Researcher: The target is a TY-Chap N-terminal domain-containing protein from Nocardia: MTDWDQFAEGLAQHLATLPTGAVVKIIESDESAEVPRYAQFLQSDTKLFAEVVGDDWLDEDKGAGEAGERLLAEAGWHQPDDAHSGNWWFDSAWPIDSAAYQRLASMVVTGLRDALRVTDLADFYYEAWNGNAGNRKLDLPLLGIPPLD

The starting design is a 70-residue minibinder: MTYKEVLEELEKAAAEAKSKLDLPFILFEAHARLEESEGYSAEYSLELREEAVREIRKAAKNRKFSKSSQ

In silico complex, binder last:
Amino acid sequence: MTDWDQFAEGLAQHLATLPTGAVVKIIESDESAEVPRYAQFLQSDTKLFAEVVGDDWLDEDKGAGEAGERLLAEAGWHQPDDAHSGNWWFDSAWPIDSAAYQRLASMVVTGLRDALRVTDLADFYYEAWNGNAGNRKLDLPLLGIPPLD
Amino acid sequence: MTYKEVLEELEKAAAEAKSKLDLPFILFEAHARLEESEGYSAEYSLELREEAVREIRKAAKNRKFSKSSQ
């Protein structure tokens, strides 16, 4: 399966072109969970904020656990704390170069696929909008997963 | 937008949240927007963010107990 490579490449390309005010959420479709597995991004004037869900939000069988936490830390994610609501986080001073976008996309894949054990993206969707443009929806076709709605 | 204006908007969003999934999304926006708001002081930045997060959680009210700690 090459979906993860396509996802990472598409994510890097989309993150590099986000307008200021953009919010992106990559969310597991799991109606049985109150909080599913996810990653999220916000593009401000000065930073690209990124998070991967921390175990405190997840059912025990869906969390990263000790092994997944080591993978997240090794990939470059900062430890969850209260300021980030118990999520793994990584802030990139903006603008950043294309290699840095590719590294961040790879970090997201490591977080979802390897640490949180997502086997494929078949049950994932995205939401994306520009909060500085009336919440106008953004199309991210290169991710290879459907938008919500 | 000033720190207080951002906080007020986020507190309203948290109080109106309809699902547990909304809370981490609102808190993520709180972190990003409060850090970049006018009137934010680098000298007190960590304390202000932690206080703002606590106030937003309080405004959300009925955070469900999500794990058993005996």

Where do they meet?

Modeller: The binder's second helix lies across target strands carrying Tyr38, Gln40, Leu42 and Phe49. Around them are the target's Asp56 and Trp57, in a helix, and its loops at Glu34 to Pro36 and Asp81 to Asn87. Every structure and outcome here is computed, and none comes from an assay.

Researcher: Is the first mutation, Glu35 to Ile in the binder's second helix, an upgrade?

Modeller: Yes, a predicted upgrade, and it is kept. Glu35 forms a salt bridge with target Lys47 but also sits near the negative target Asp91. Isoleucine rests on target Phe49 instead, while binder Leu21 gains target Tyr38, and binder Leu46 and Glu50 reach target Ala83. Nonpolar packing and relief from repulsion probably outweigh the lost salt bridge.

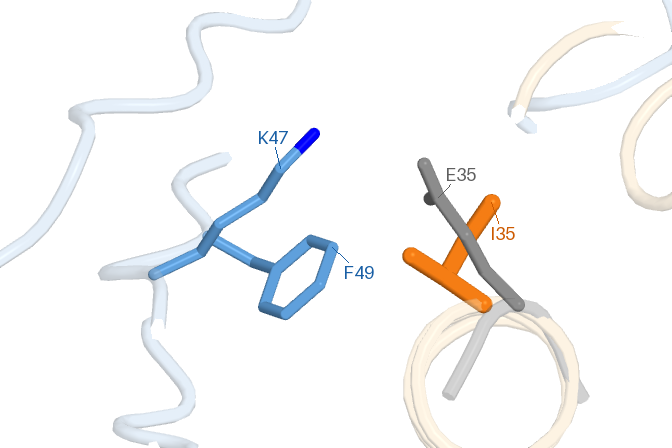
Glu35 to Ile, with the old side chain gray, the new one orange, and target Lys47 and Phe49 blue. In every panel, a dashed line is a polar contact in that particular model; some don't hold up in repeat predictions, and the text doesn't count them.

Researcher: Is the variant with Phe25 to Tyr, Glu36 to Ile and Phe65 to Lys a stronger binder?

Modeller: No, it's predicted to be far weaker than the best design so far, and it has no reliable placement. Beforehand, binder Phe25 nestles among target Lys25, Ile27, Tyr38 and Gln40, and binder Glu36 hydrogen-bonds to target Ser44 and Thr46. Tyrosine's hydroxyl may fit poorly, and isoleucine cannot make those bonds. Phe65, in a binder loop, has no lasting contact, but the three effects can't be separated.

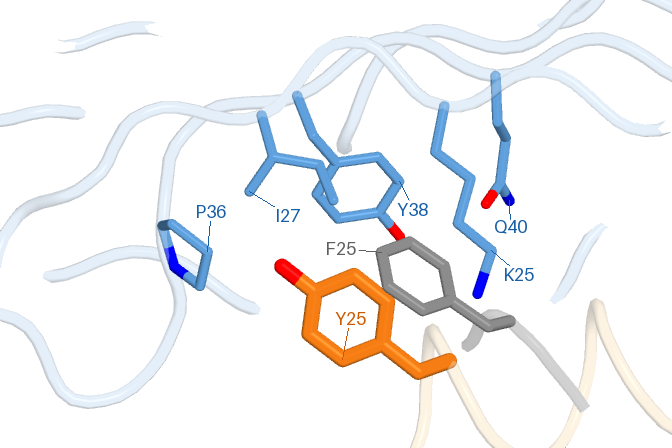
Phe25 to Tyr, beside target Lys25, Ile27, Tyr38 and Gln40.

Researcher: Are Glu29 to Val, His31 to Trp and Ser69 to Asn harmful or helpful together?

Modeller: Very harmful, the prediction suggests, leaving the binding pose uncertain. Binder Glu29 pairs with target Lys25 and touches Leu42, while binder His31 lies against target Phe49 and His84. Valine removes the charge, and tryptophan may be too bulky, so either could be responsible. Binder Ser69 is a loop residue with no regular partner.

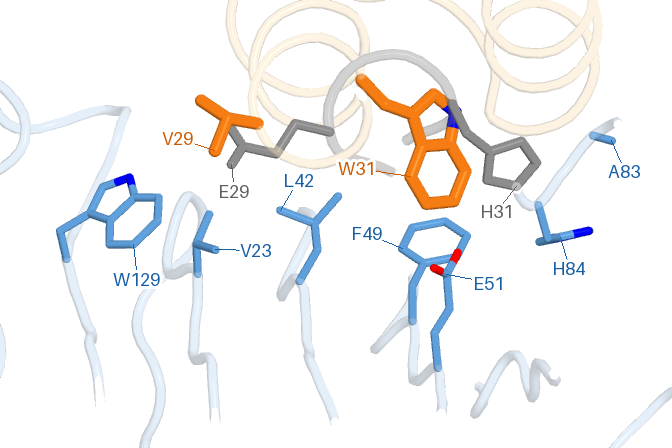
His31 to Trp and Glu29 to Val, with target Leu42, Phe49, His84 and Trp129.

Researcher: Is Phe25 to Ile, on its own, an upgrade?

Modeller: No, a predicted downgrade. No dependable pose emerges, so the new contacts are unknown. My inference is that a shorter, branched side chain can't replace the flat ring between target Ile27, Tyr38 and their neighbours, even though both are hydrophobic.

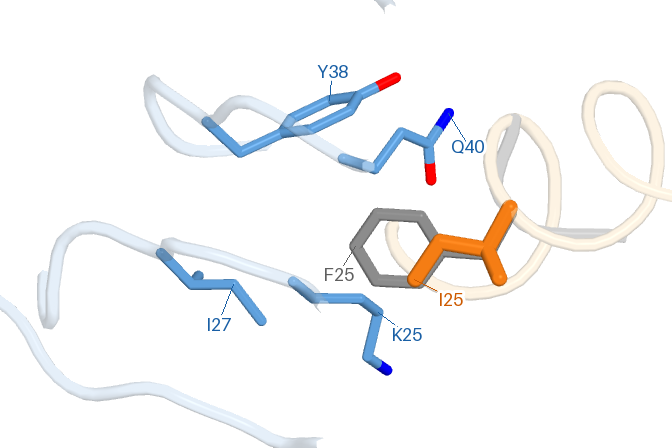
Phe25 to Ile, among target Lys25, Ile27, Tyr38 and Gln40.

Researcher: Is the Ala30 to Gln variant a stronger binder?

Modeller: Yes, it's predicted to be far stronger, and it becomes the best design so far. Neither side chain at this second-helix position steadily touches the target. The changes appear in the binder's third helix: Val53 gains target Ser85, Arg57 gains target Trp57 but loses a hydrogen bond to the Ser85 backbone, and Leu46 leaves target Ala83. The helices may settle differently, but the contacts don't explain so large a gain.

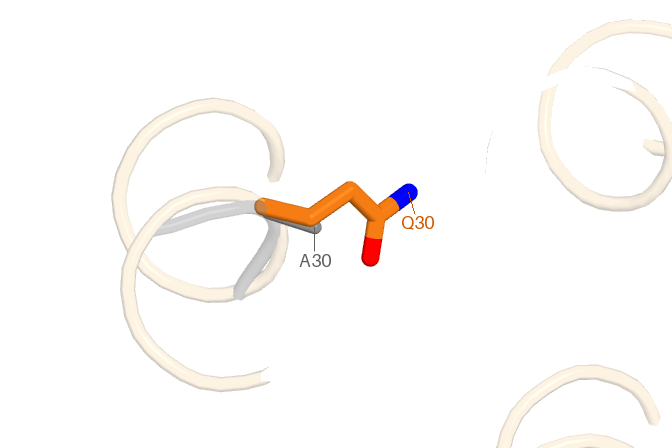
Ala30 to Gln, with no target residue near enough to draw.

Researcher: Is Glu36 to Tyr harmful or helpful?

Modeller: Very harmful, going by the prediction, and the variant can't be placed with confidence. The glutamate hydrogen-bonds to Ser44 and Thr46 in a target loop. A carboxylate suits such small polar partners, and a large aromatic ring probably can't reproduce that arrangement.

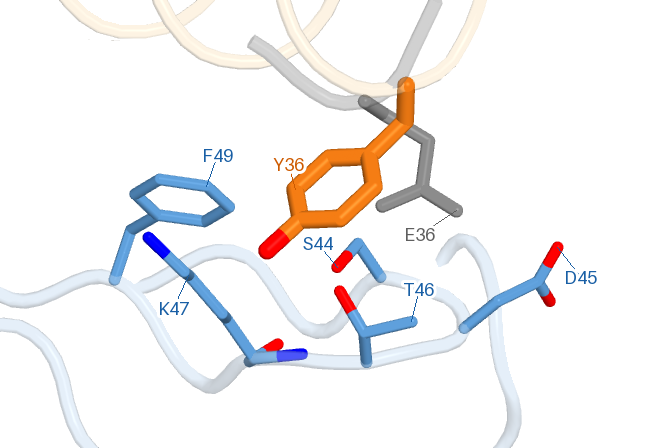
Glu36 to Tyr, laid onto the earlier design's pose, near target Ser44, Asp45 and Thr46.

Researcher: Is Phe28 to Leu an upgrade?

Modeller: No, a large predicted downgrade. Binder Phe28 sits over the target's strands, touching Gln40, Phe41, Leu42, Phe49 and Glu51. Leucine keeps these except Phe41, but binder Phe25 shifts from target Ile27 and Tyr38 to Val23 and Trp129. The full ring seems to fill the site and keep the neighbouring helix turn seated.

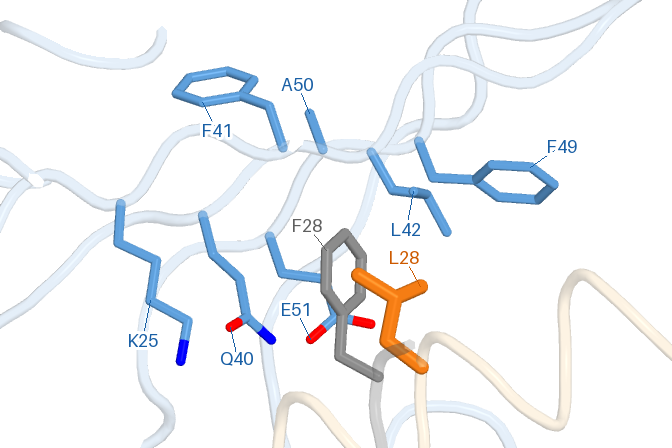
Phe28 to Leu, with target Gln40, Phe41, Leu42, Phe49 and Glu51.

Researcher: Do Leu21 to Asn, Ala32 to Gly and Arg57 to Pro make a stronger binder?

Modeller: No, a far weaker one in the prediction, without a trustworthy pose. Binder Leu21 normally covers target Pro36 and Tyr38, and binder Ala32 meets target Leu42 and Phe49. Binder Arg57 forms salt bridges with target Asp56 and Asp82. Asparagine makes a nonpolar contact polar, proline removes the charge, and both glycine and proline tend to destabilise helices. Any of these could contribute.

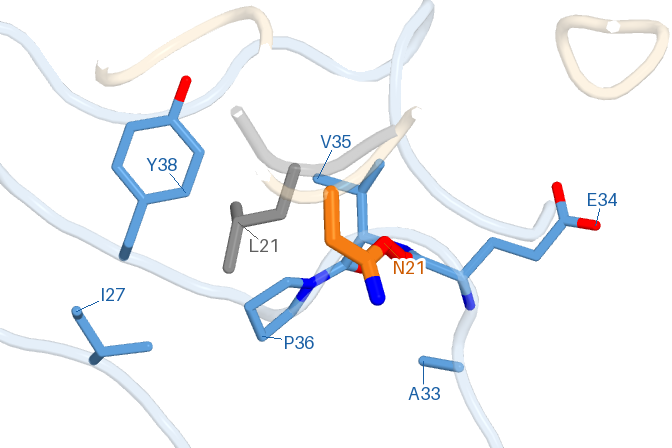
Leu21 to Asn, near target Val35, Pro36 and Tyr38.

Researcher: Is combining Phe28 to Trp, Arg57 to Tyr and Lys61 to Ser harmful or helpful?

Modeller: Very harmful, as modelled, and where the binder sits becomes unclear. Tryptophan may overfill the space by target Leu42 and Phe49. The other mutations remove third-helix charges that both pair with target Asp56, the arginine also with Asp82. This round doesn't tell us which matters most.

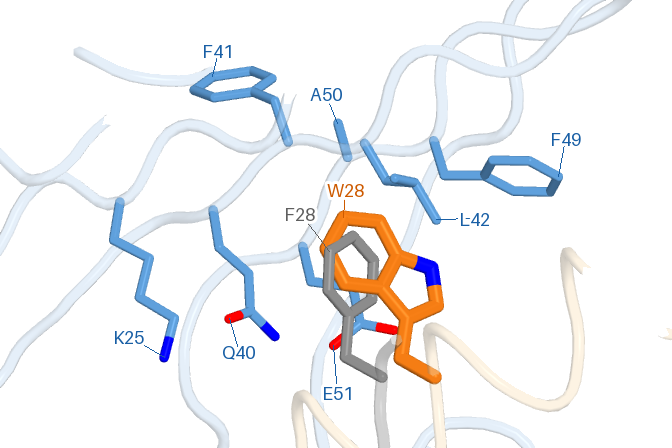
Phe28 to Trp, with target Gln40, Leu42, Phe49 and Glu51.

Researcher: Are Tyr40 to Glu, Arg54 to Leu and Arg57 to Asn an upgrade?

Modeller: No, a large computed downgrade. Binder Leu54 still touches target Asp82, and binder Asn57 target Ser85, but the arginines' salt bridges to the target's aspartates are gone. Binder Glu36 also loses its hydrogen bonds, while binder loop position 40 has no steady contact either way. Losing positive charge opposite an acidic patch is a plausible cause, though it isn't isolated.

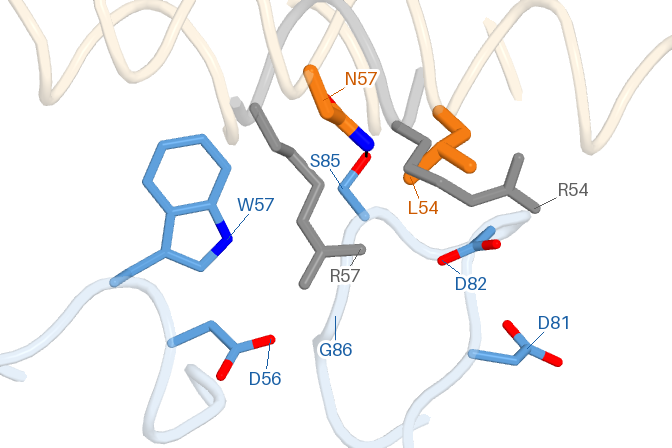
Arg57 to Asn and Arg54 to Leu, facing target Asp56, Trp57, Asp82 and Ser85.

Researcher: Is the Ile35 to Val variant a stronger binder?

Modeller: No, it's expected to be weaker. Valine is one carbon smaller and only grazes target Phe49. Binder His31 also loses its hydrogen bond and packing with target His84, and binder Glu29 moves from target Leu42 to Trp129. With these neighbours, isoleucine's extra reach appears useful.

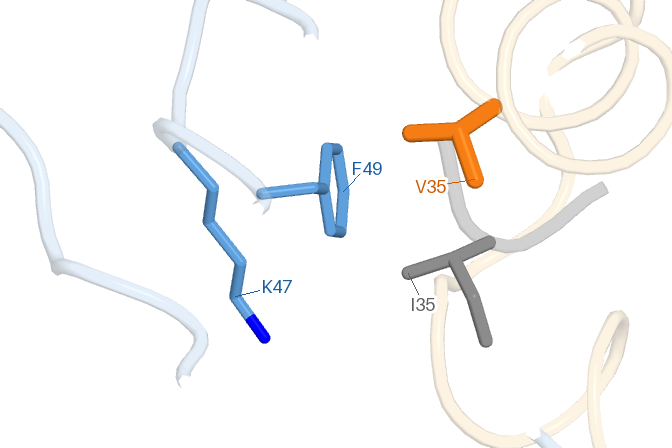
Ile35 to Val, beside target Lys47 and Phe49.

Researcher: Are Lys20 to Leu, Ala32 to Gly and Arg54 to Ala harmful or helpful?

Modeller: Very harmful by prediction, with no convincing pose to inspect. Binder Lys20 lies along target Glu34, Val35 and Trp57, which the shorter leucine might not span. Glycine removes the methyl facing target Leu42 and Phe49, and alanine gives up the salt bridge to target Asp82. The cost may be shared among them.

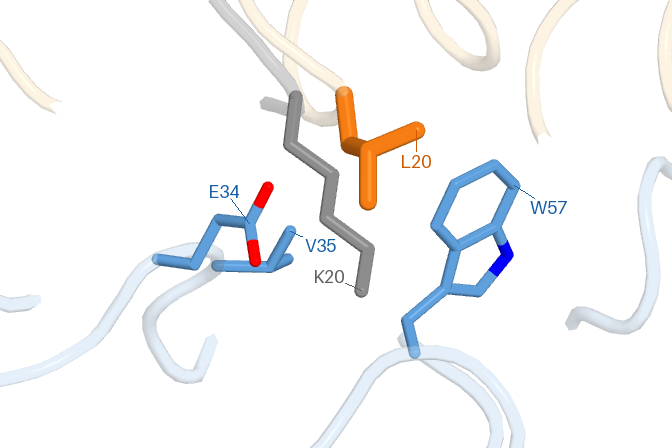
Lys20 to Leu, with target Glu34, Val35 and Trp57.

Researcher: Do Ala32 to Pro, Glu38 to Pro and Leu46 to Ala amount to an upgrade?

Modeller: No, a steep predicted downgrade. Binder Pro32 still meets target Leu42 and Phe49, but binder His31 and Glu36 lose hydrogen bonds to target His84 and Ser44, respectively. Proline lacks the backbone hydrogen a helix needs, so it may distort this one. Binder positions 38, in a loop, and 46, in the third helix, have no stable target contact but could affect the fold.

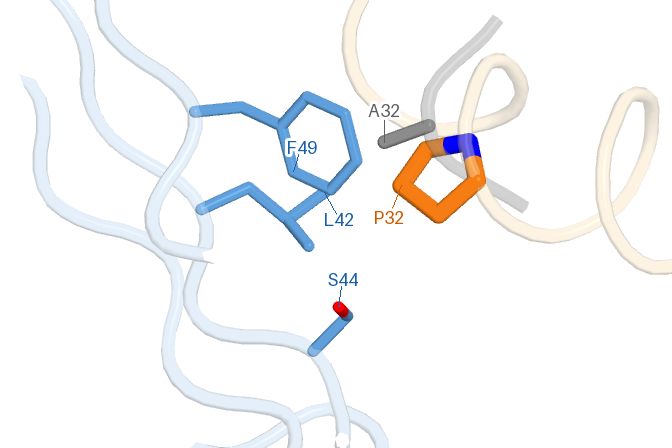
Ala32 to Pro, near target Leu42, Ser44 and Phe49.

Researcher: Is the variant with His31 to Tyr, Ile35 to Val and Arg49 to Trp a stronger binder?

Modeller: Yes, it's predicted to be stronger, and all three mutations carry forward. Binder Tyr31 keeps histidine's hydrogen bond and packing with target His84 and adds target Phe49 and Ala83. Trp49, in the binder's third helix, retains the hydrogen bond to that alanine's backbone and also packs against it. Binder Val35 now touches target Lys47 and Phe49. Since valine alone does worse, the aromatic additions probably compensate for it or change its fit, though neither can take sole credit.

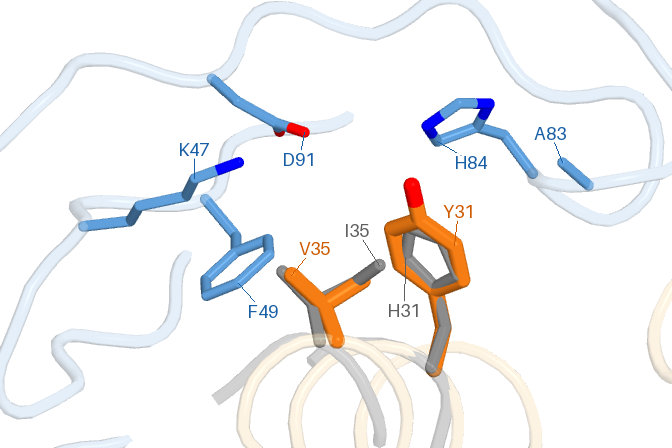
His31 to Tyr and Ile35 to Val, with target Lys47, Phe49, Ala83 and His84.

Researcher: Are Lys20 to Trp, Leu23 to Trp and Ala32 to Ile harmful or helpful?

Modeller: Very harmful, according to the prediction. Binder Trp20 keeps target Glu34 but loses Val35 and Trp57. Binder Trp23 still touches target Trp57, and binder Ile32 target Leu42 and Phe49. Elsewhere, binder Leu21 loses target Tyr38, and binder Glu29 its salt bridge. Three larger side chains may push the second helix out of register.

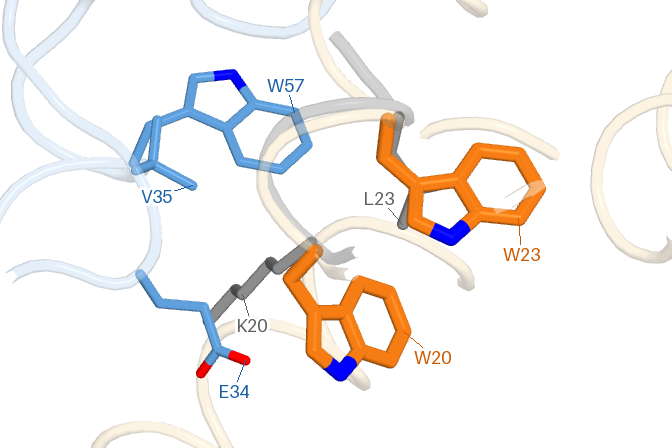
Lys20 to Trp and Leu23 to Trp, beside target Glu34, Val35 and Trp57.

Researcher: Is Asp22 to Glu an upgrade?

Modeller: No, more of a predicted sidegrade, so Asp22 stays. Neither residue at this second-helix position holds a target contact, and the charge is unchanged, which probably explains the similar result.

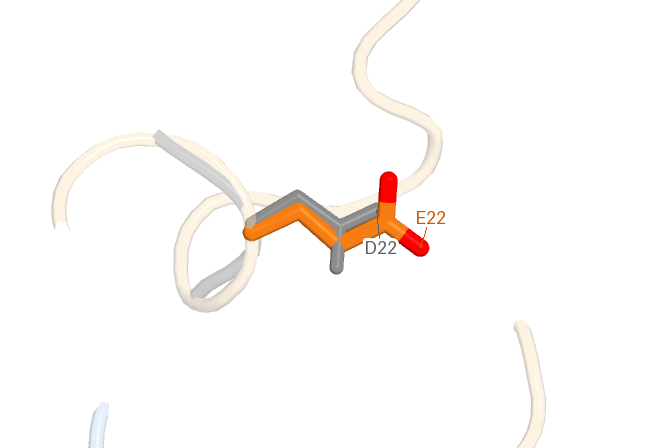
Asp22 to Glu, with no target residue close enough to show.

Researcher: Which design is best overall?

Modeller: The one carrying Ala30 to Gln, His31 to Tyr, Glu35 to Val and Arg49 to Trp. It is predicted to bind far better than the start, with a confidently modelled interface.

Its sequence is: MTYKEVLEELEKAAAEAKSKLDLPFILFEQYARLVESEGYSAEYSLELWEEAVREIRKAAKNRKFSKSSQ

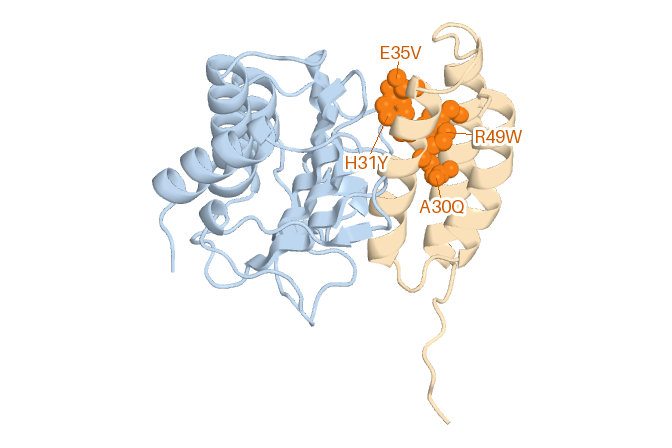
The whole final complex, with the target pale blue, the binder pale orange, and side chains that differ from the start as orange spheres.

Researcher: What does this target want from a binder?

Modeller: The predictions favor a helix fitted closely to the target's strands. On the binder, that means phenylalanine at 25 and 28, small alanine at 32, and nonpolar Leu21, Leu23, Pro24 and Leu27 around target Tyr38 and Trp57. Binder position 35 suits a branched nonpolar residue: isoleucine, or valine alongside Tyr31 and Trp49. Binder Gln30 is strongly favored, for unclear reasons.

Around that core, they favor polar partners: binder Glu36 for target Ser44 and Thr46, binder Glu29 for target Lys25, and binder Arg54 and Arg57 for the target's Asp56 and Asp82 patch. They argue against shrinking either phenylalanine or putting tyrosine at 36. Removing salt bridges from the third helix, adding glycine or proline within helices, and enlarging 20, 23 and 32 together also fare poorly, though that evidence comes only from combined mutations.